The target is flavodoxin from Eubacteriales.

Target sequence: MILYFSGTGNSRYAAEFLAQALGDQAEDVGLWIKERRKGEFRADRPWVVVAPTYGWQLPHVLMEFLQTAEFSGSQMVYFVMTCGGDIGNAAQSIQSLCRRKGLAYQGVLEVIMPENYIALFSAPEKAEAQAILRKALPTLNQGAVWIAEGKPFPEKRVTCLDRLKSGLVNRVFYQFVIRAKPFYSTEACTGCGRCVELCPLNNIHLAERHPHWGNRCTHCMACICGCPAEAVEYGRRSRGKVRYWCPEDHRA

Starting binder sequence: QEDDLELDKMFLRLKGKRVYIKLLYENEDGKPSTLKLEYDLKKNKFTKIEFDKDFGDSFIDKEELNENFKEDVKFEDVEDFEIEFVEQ

Structure prediction before any mutation:
């Protein structure tokens, strides 16, 4: 069974690709996280967790969800992480999670996907994004082969910098950088509520036809990138930047 | 509480088994603000948090920052470096 969390469609696309290649099913655990429901899953086939990389780690909200979720049937678990650059040392915390859950860790696959983090970086235009996705397909296909054969993913050598990125920098990033306050809507906002629907944490509500953010943000970029009027901004940093949604994901 | 800060740049420097992190912010008026952190790899804890702006409800002191965190870097292979994480 494939379980996925996605912000702007990269991890959903990867999860659906793997589901088709393996003849398996994909479940959006973002729905459980949004509703604060405990996950209870049963599968006789290996588990595959597909997620974006937030600060060189699994999203903290996904890690917390997996910690309390119940997994029955298969004890084997594979991880697939979509990223703009690299996953750093994310494997270490994932291995610790697997030990605590009694799951047999089978590895983490790093899949380079188009950048979506426009609060800090720039996102590619559609044609460049499609080229990046095409380059990701051989990696995803090789991942599917390893899963189908019951073979672990190859281990990635980690550097001192990778350990600092996933540890110390991630800690600082979540405390001082991942903040919803700079989000606002412009006069282009139609009051449609799409951002409320897209938020994986139910962290947005409409008041006076405009969205307002609470303090449970994970910087997934779904609200800003999925706004049909392009009316959501993140301070001044998002101005003039491309709003990225995975072109193979039709939910935006 | 007021959070009018936008992250502009992040610097990471490792020197002498101590990690230095600098977060350069810009407020809504375009004025700079700096958050500086130091982490001692030998003591395995944050030893300094220094800033020139109030982060409101998001502020924590070094004791709180240390309560739920431990860096796992092996000293034997640590070399000095400096990296800037910037807008692309």
């Amino acid at each position: 069974m494939i379980l996925y969390f996605s912000g702007t469609g990269n991890s959903r696309y990867a999860a659906e690709f793997l589901a088709q290649a393996l003849g398996d099913q994909a479940e959006d655990v973002g729905l459980w996280i949004k509703e604060r429901r405990k996950g209870e899953f049963r599968a006789d086939r290996p588990w595959v967790v597909v997620a974006p990389t937030y600060g060189w780690q699994l999203p903290h909200v996904l890690m917390e969800f997996l910690q309390t979720a119940e997994f029955s049937g298969s004890q084997m678990v594979y991880f697939v992480m979509t990223c703009g650059g690299d996953i750093g040392n994310a494997a270490q915390s994932i291995q610790s999670l697997c030990r605590r859950k009694g799951l047999a860790y089978q590895g983490v696959l790093e899949v380079i996907m188009p950048e979506n983090y426009i609060a800090l970086f720039s996102a590619p235009e559609k044609a460049e994004a499609q080229a990046i996705l095409r380059k990701a397909l051989p990696t995803l296909n090789q991942g599917a082969v390893w899963i189908a054969e019951g073979k672990p993913f190859p281990e990635k050598r980690v550097t001192c910098l990778d350990r600092l990125k996933s540890g110390l920098v991630n800690r600082v990033f979540y405390q001082f950088v991942i903040r919803a306050k700079p989000f606002y809507s412009t006069e282009a906002c139609t009051g449609c509520g799409r951002c409320v629907e897209l938020c994986p944490l139910n962290n947005i509500h409409l008041a006076e036809r405009h969205p307002h953010w609470g303090n449970r943000c994970t910087h997934c970029m779904a609200c800003i990138c999925g706004c049909p009027a392009e009316a959501v901004e993140y301070g001044r940093r998002s101005r003039g930047k491309v709003r990225y949604w995975c072109p193979e994901d039709h939910r935006a | 509480q007021e959070d009018d800060l936008e992250l502009d740049k992040m610097f990471l420097r490792l020197k002498g088994k101590r990690v230095y992190i600098k977060l350069l912010y810009e407020n809504e008026d375009g004025k700079p603000s700096t958050l500086k952190l130091e982490y001692d790899l030998k003591k395995n804890k944050f030893t300094k948090i220094e800033f020139d702006k109030d982060f409101g409800d998001s502020f924590i002191d070094k004791e709180e920052l240390n309560e739920n965190f431990k860096e796992d870097v092996k000293f034997e292979d640590v070399e000095d470096f400096e990296i800037e994480f910037v807008e692309q």

Every structure and outcome here is a prediction, and none rests on a binding measurement.

Problem. How does the starting binder respond to Gln1→Asn + Asn68→Leu?

Solution. The mutant ranks better and becomes the running best. Position 1 has no steady target contact before or after. In the binder's helix, Asn68 had none either, whereas Leu68 hydrogen-bonds to the target's Arg171. That bond uses the backbone, so any benefit from leucine is probably indirect, perhaps through how the helix sits.

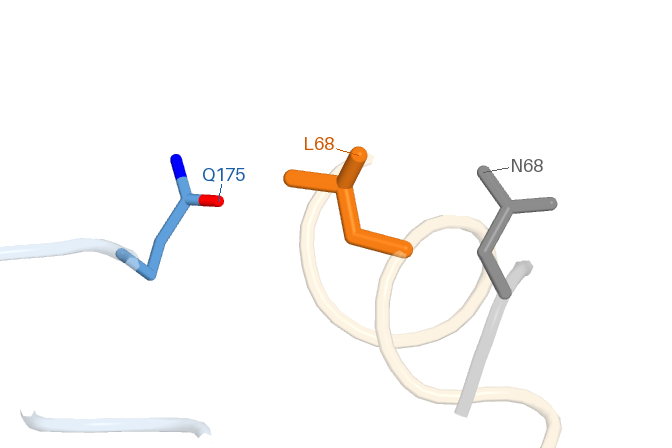
Asn68→Leu near the target's Gln175, with the old side chain gray, the new one orange and target residues blue. These views use one predicted model apiece and draw its polar contacts as dashes; a bond that most other predictions lack is treated as absent in the text.

Problem. What follows from Phe75→Glu + Gln88→Asn, in a binder loop and at the chain's end?

Solution. The predicted effect is negative, and both mutations are dropped. Phe75 rested against the target's Arg163 and Leu164, and Gln88 against its Phe121. Neither replacement keeps a steady contact, and the binder's backbone bonds to the target's Arg179 and Arg236 also go. These losses may add up, but neither mutation can be singled out.

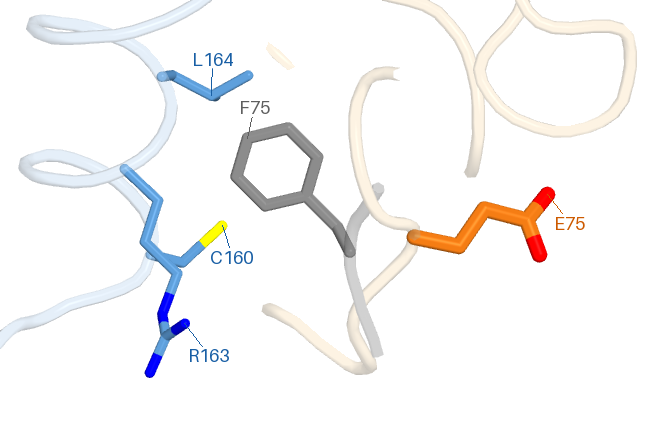
Phe75→Glu with the target's Cys160, Arg163 and Leu164.

Problem. Position 2 lies in the opening loop and position 85 in the fifth strand. How does Glu2→Leu + Phe85→Leu fare?

Solution. It comes out ahead in the prediction and is the new running best. Leu2 keeps the backbone bond to the target's Arg179 and adds packing against that residue and Phe176. Leu85 retains phenylalanine's contacts with the target's Trp56 and Lys165 and also reaches Val169. Both leucines plausibly suit these largely nonpolar surfaces, though their contributions cannot be separated.

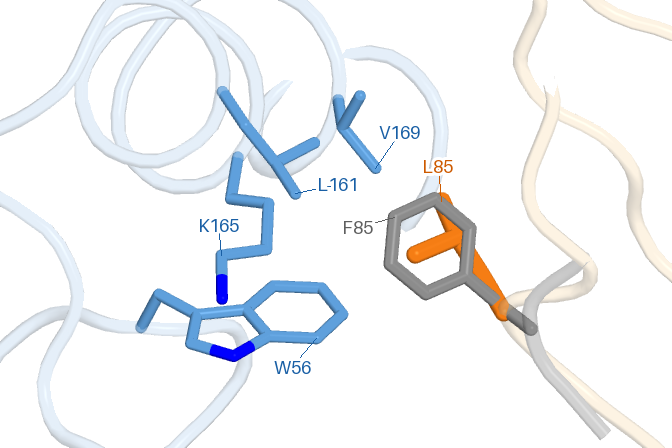
Phe85→Leu among the target's Trp56, Leu161, Lys165 and Val169.

Problem. What does Asp4→Asn + Val86→Phe do?

Solution. The prediction is about level, so the running best stands. Loop position 4 makes no lasting contact either way. On the fifth strand, Phe86 keeps valine's contacts with the target's Leu120 and Phe173 and adds Phe121. Meanwhile the binder's Met10 leaves Phe173 and its Gln88 leaves Leu120, so the larger ring may simply redistribute the packing.

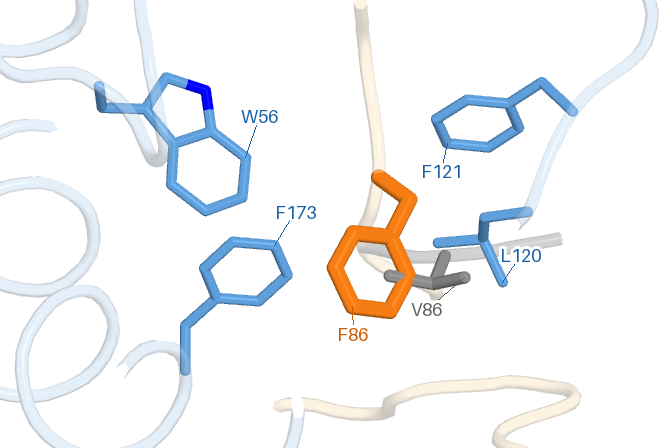
Val86→Phe with the target's Trp56, Leu120, Phe121 and Phe173.

Problem. What happens when two of these mutations are paired as Asp4→Asn + Phe75→Glu?

Solution. The mutant ranks about the same and is not kept. Asn4 only grazes the target's Arg236, while Glu75 gives up phenylalanine's packing on Cys160, Arg163 and Leu164. A new salt bridge from the binder's Asp3 to the target's Lys181 may compensate. Losing the ring at 75 is therefore not always costly.

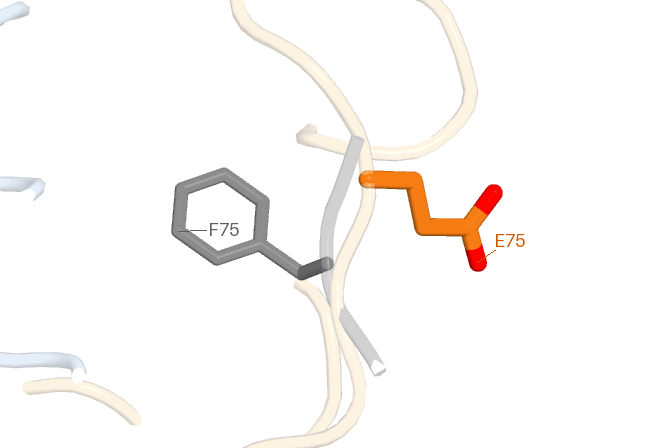
Phe75→Glu, with no target residue near enough to draw.

Problem. How does Glu6→Val + Leu35→Met, in the first and third strands, compare?

Solution. The predicted effect is neutral, leaving the running best in place. Glu6 formed a salt bridge and a hydrogen bond with the target's Arg236, whereas Val6 lies against Pro182, Tyr234 and Arg237. Met35 touches the target's Phe176 as leucine did. Nonpolar packing may be an even trade for charge pairing at position 6.

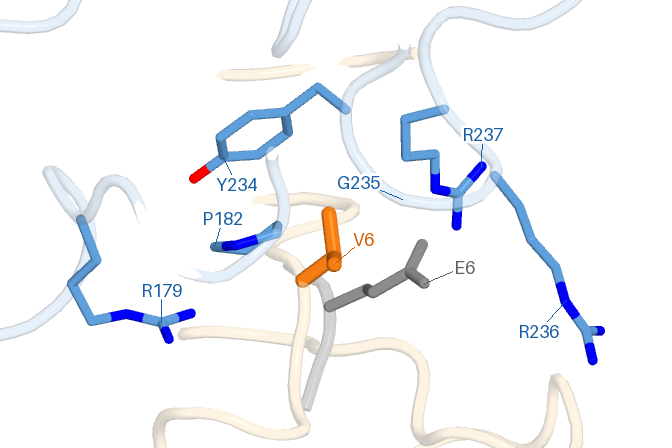
Glu6→Val beside the target's Arg179, Pro182 and Tyr234 through Arg237.

Problem. What is the effect of Leu12→Lys + Glu26→Lys, in the first two strands?

Solution. The mutant is predicted to bind far worse and is discarded. It cannot be placed reliably on the target, so only the old contacts offer clues. Leu12 sat against the target's Leu164 and Val169, a poor environment for a charge. Glu26 paired with the target's Arg236 and Arg237, which would be expected to repel lysine. Either mismatch could be responsible.

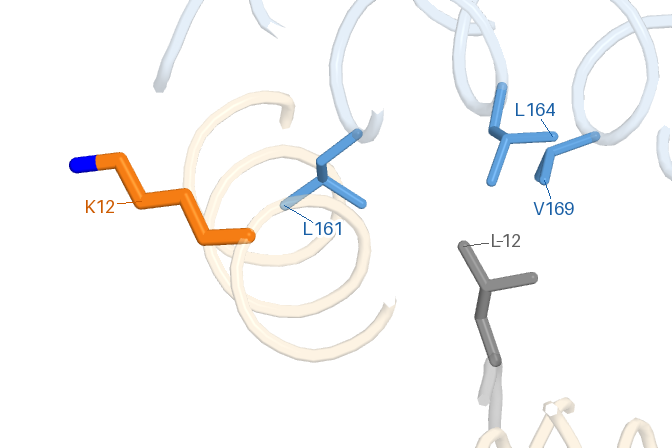
Leu12→Lys laid onto the earlier pose, near the target's Leu161, Leu164 and Val169.

Problem. Both sites in Leu5→Lys + Glu71→Asp lie in binder loops. What results?

Solution. The mutant comes out far behind in the prediction and is dropped. Leu5 only brushed the target's Arg179, while Glu71 touched Gly167 and formed a salt bridge with Arg171. Neither new residue holds a steady contact. The binder shifts, and its Leu2 loses the target's Phe176 and Arg179. Aspartate may be too short to reach Arg171, or Lys5 may be unwelcome near Arg179.

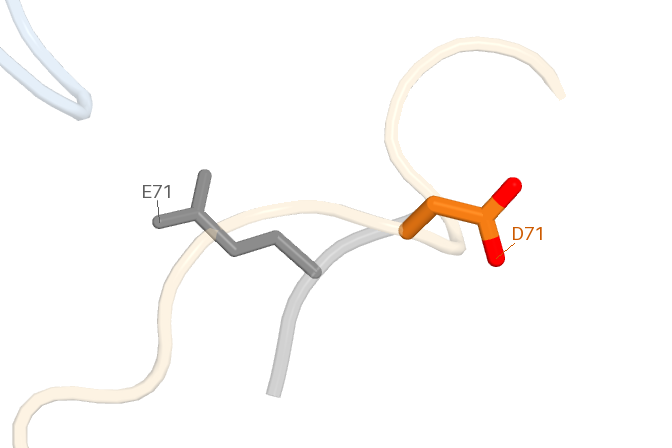
Glu71→Asp, with no target residue within drawing range.

Problem. How does Leu68→Phe + Glu87→Ile rank?

Solution. It ranks worse, and the running best is unchanged. Phe68 preserves the helix's backbone bond to the target's Arg171. In the fifth strand, Ile87 settles against the target's Phe121, which glutamate hardly touched. However, the neighboring Leu85 and Val86 lose the target's Trp56 and Leu120, respectively, so the new contact may come at the expense of the strand's fit.

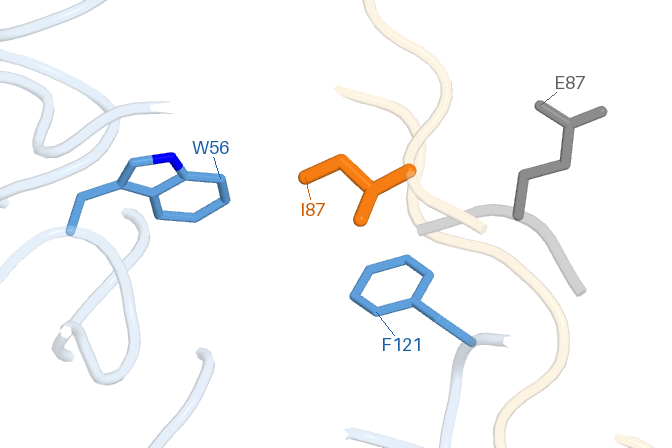
Glu87→Ile with the target's Trp56 and Phe121.

Problem. What comes of Leu23→Trp + Glu26→Gln, both in the second strand?

Solution. The predicted effect is strongly negative, and neither mutation is kept. Leu23 made only glancing contacts, while Trp23 presses against the target's Phe176, Val177 and Arg237. Gln26 still touches the target's Arg236 but loses both salt bridges. The pose moves, detaching the binder's Leu2. Tryptophan may crowd the interface, although the charge lost at 26 is a feature shared with the Glu26→Lys mutant.

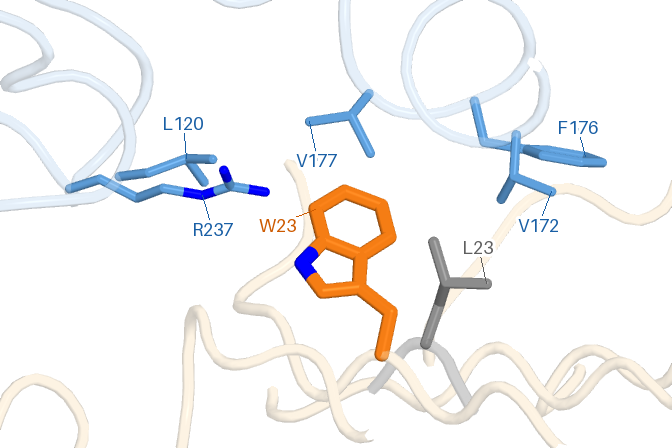
Leu23→Trp among the target's Leu120, Val172, Phe176, Val177 and Arg237.

Problem. What does Ile83→Val + Gln88→Thr change?

Solution. The mutant ties, roughly, with the running best, which stays. On the fifth strand, Val83 still reaches the target's Leu161. Thr88 keeps contact with the target's Leu120 and hydrogen-bonds to Arg237, where glutamine bonded to Lys241. The smaller side chains seem able to do similar jobs.

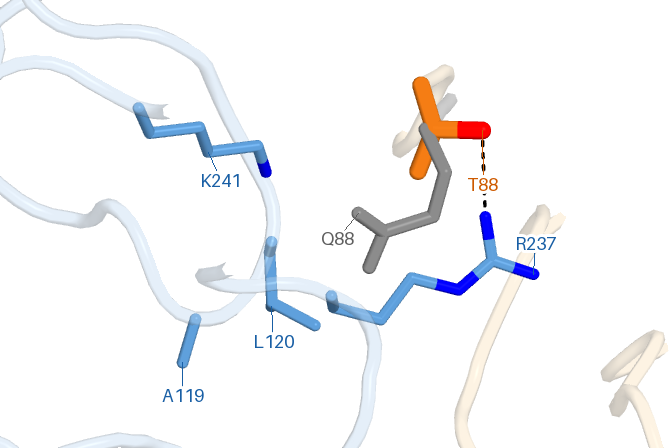
Gln88→Thr with the target's Ala119, Leu120, Arg237 and Lys241.

Problem. How does Glu6→Gln + Tyr25→Leu perform?

Solution. It is predicted to bind worse and is set aside. Gln6 loses the salt bridge but bonds to the backbone of the target's Arg236 and Arg237. In the second strand, Tyr25 hydrogen-bonded to the backbone of the target's Phe176, whereas Leu25 has no hydroxyl and no steady contact. Since an uncharged valine was tolerated at 6, losing the tyrosine is the likelier cause.

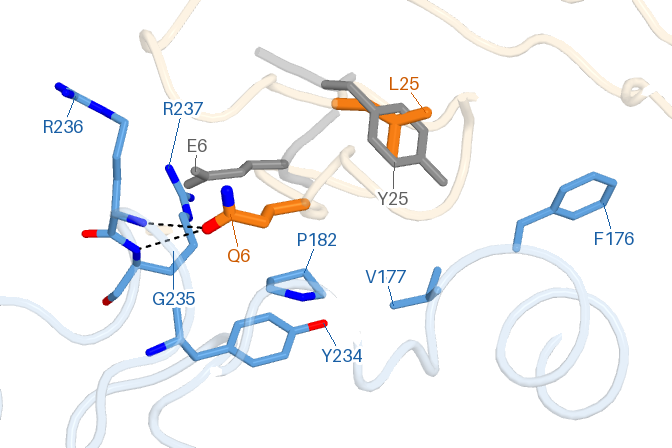
Glu6→Gln + Tyr25→Leu near the target's Phe176, Val177, Pro182 and Tyr234 through Arg237.

Problem. What about Val19→Ile + Tyr39→Gln, in the second and third strands?

Solution. The mutant ranks far worse and is not carried forward. No trustworthy pose emerges. Val19 had packed against the target's Leu164 and Leu168, and Tyr39 against Leu168 too. Polar glutamine may cover this greasy patch poorly, or isoleucine's extra carbon may not fit. Either could also disturb the binder's own sheet.

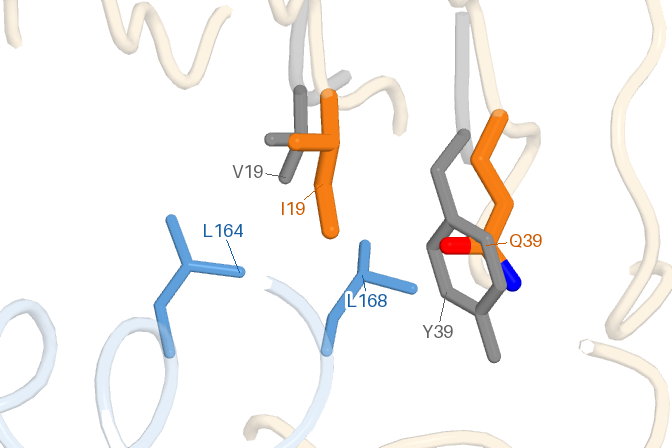
Val19→Ile + Tyr39→Gln with the target's Leu164 and Leu168.

Problem. How do the loop mutations Leu2→Glu + Phe69→Ile turn out?

Solution. The prediction hardly moves, and the running best remains. Glu2 gives up leucine's packing but keeps the backbone bond to the target's Arg179. Phe69 touched the target's Leu168, Arg171, Val172 and Gln175, while Ile69 reaches only Arg171 and Val172. New packing by the binder's Phe46 and Ile60 may make up the difference. Leucine at 2 appears dispensable in this pairing.

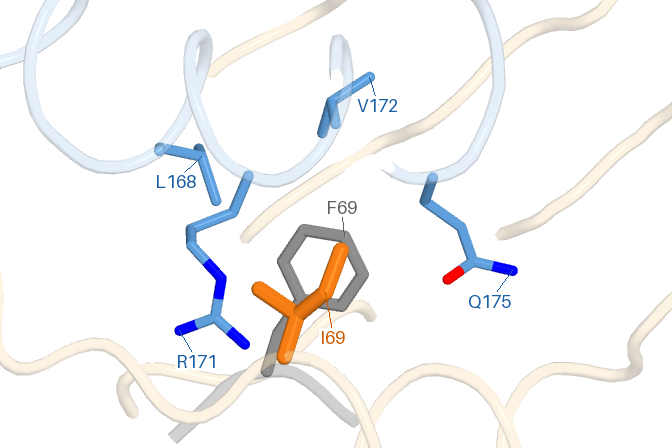
Phe69→Ile with the target's Leu168, Arg171, Val172 and Gln175.

Problem. Where does Phe59→Leu + Phe69→Tyr, also in loops, stand?

Solution. It comes out about even in the prediction and is not adopted. Leu59 meets the target's Phe176 as phenylalanine did. Tyr69 stays against the target's Arg171 and hydrogen-bonds to Gln175, but leaves Leu168 and Val172. This partly polar surface seems to accept either ring.

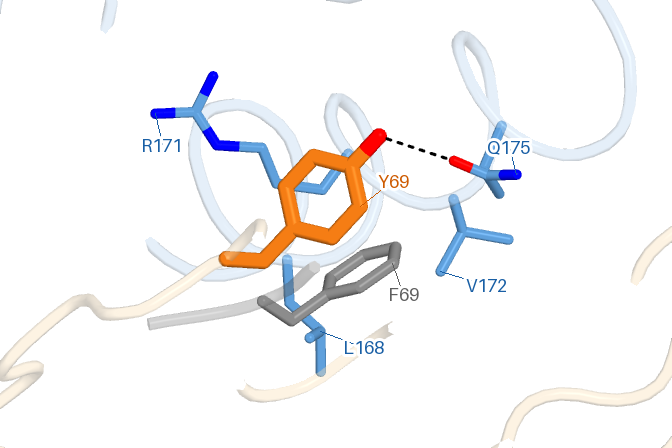
Phe69→Tyr with the target's Leu168, Arg171, Val172 and Gln175.

The best design overall carries Gln1→Asn + Glu2→Leu + Asn68→Leu + Phe85→Leu. It is predicted to bind better than the start, with a confidently modelled interface.

Final binder sequence: NLDDLELDKMFLRLKGKRVYIKLLYENEDGKPSTLKLEYDLKKNKFTKIEFDKDFGDSFIDKEELNELFKEDVKFEDVEDFEIELVEQ

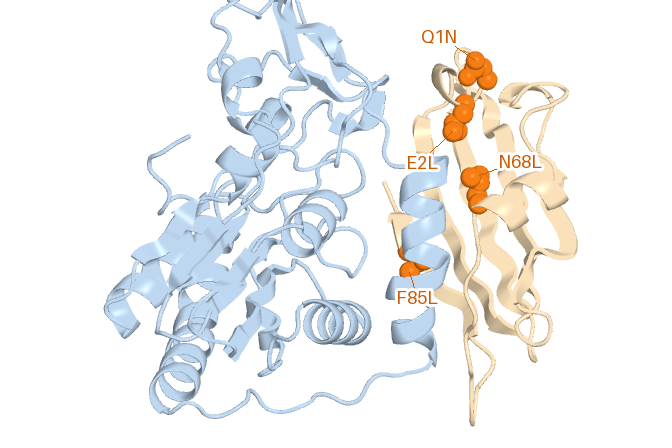
The final complex, with the target pale blue, the binder pale orange and the side chains changed from the start as orange spheres.

The predictions favor a binder that covers the target's nonpolar helical surface. Binder Leu12, Val19, Ile21 and Tyr39 supply hydrophobic packing over the target's Leu164, Leu168, Val169 and Val172. Binder positions 35, 37, 59 and 65 surround the target's Phe176 with nonpolar side chains, and Leu85 bridges its Trp56 and Val169.

Around that surface, the predictions favor an acid at binder position 26 facing the target's Arg236 and Arg237, a glutamate at 71 reaching Arg171, and a tyrosine at 25 bonding to the backbone of Phe176. Binder positions 2, 6, 69, 83 and 86 appear more forgiving.

Because mutations came in pairs, the cautions are inferences. The predictions argue against charged or strongly polar side chains on the leucine patch, lysine near the target's arginines, a shorter acid at 71 and a bulky ring at 23.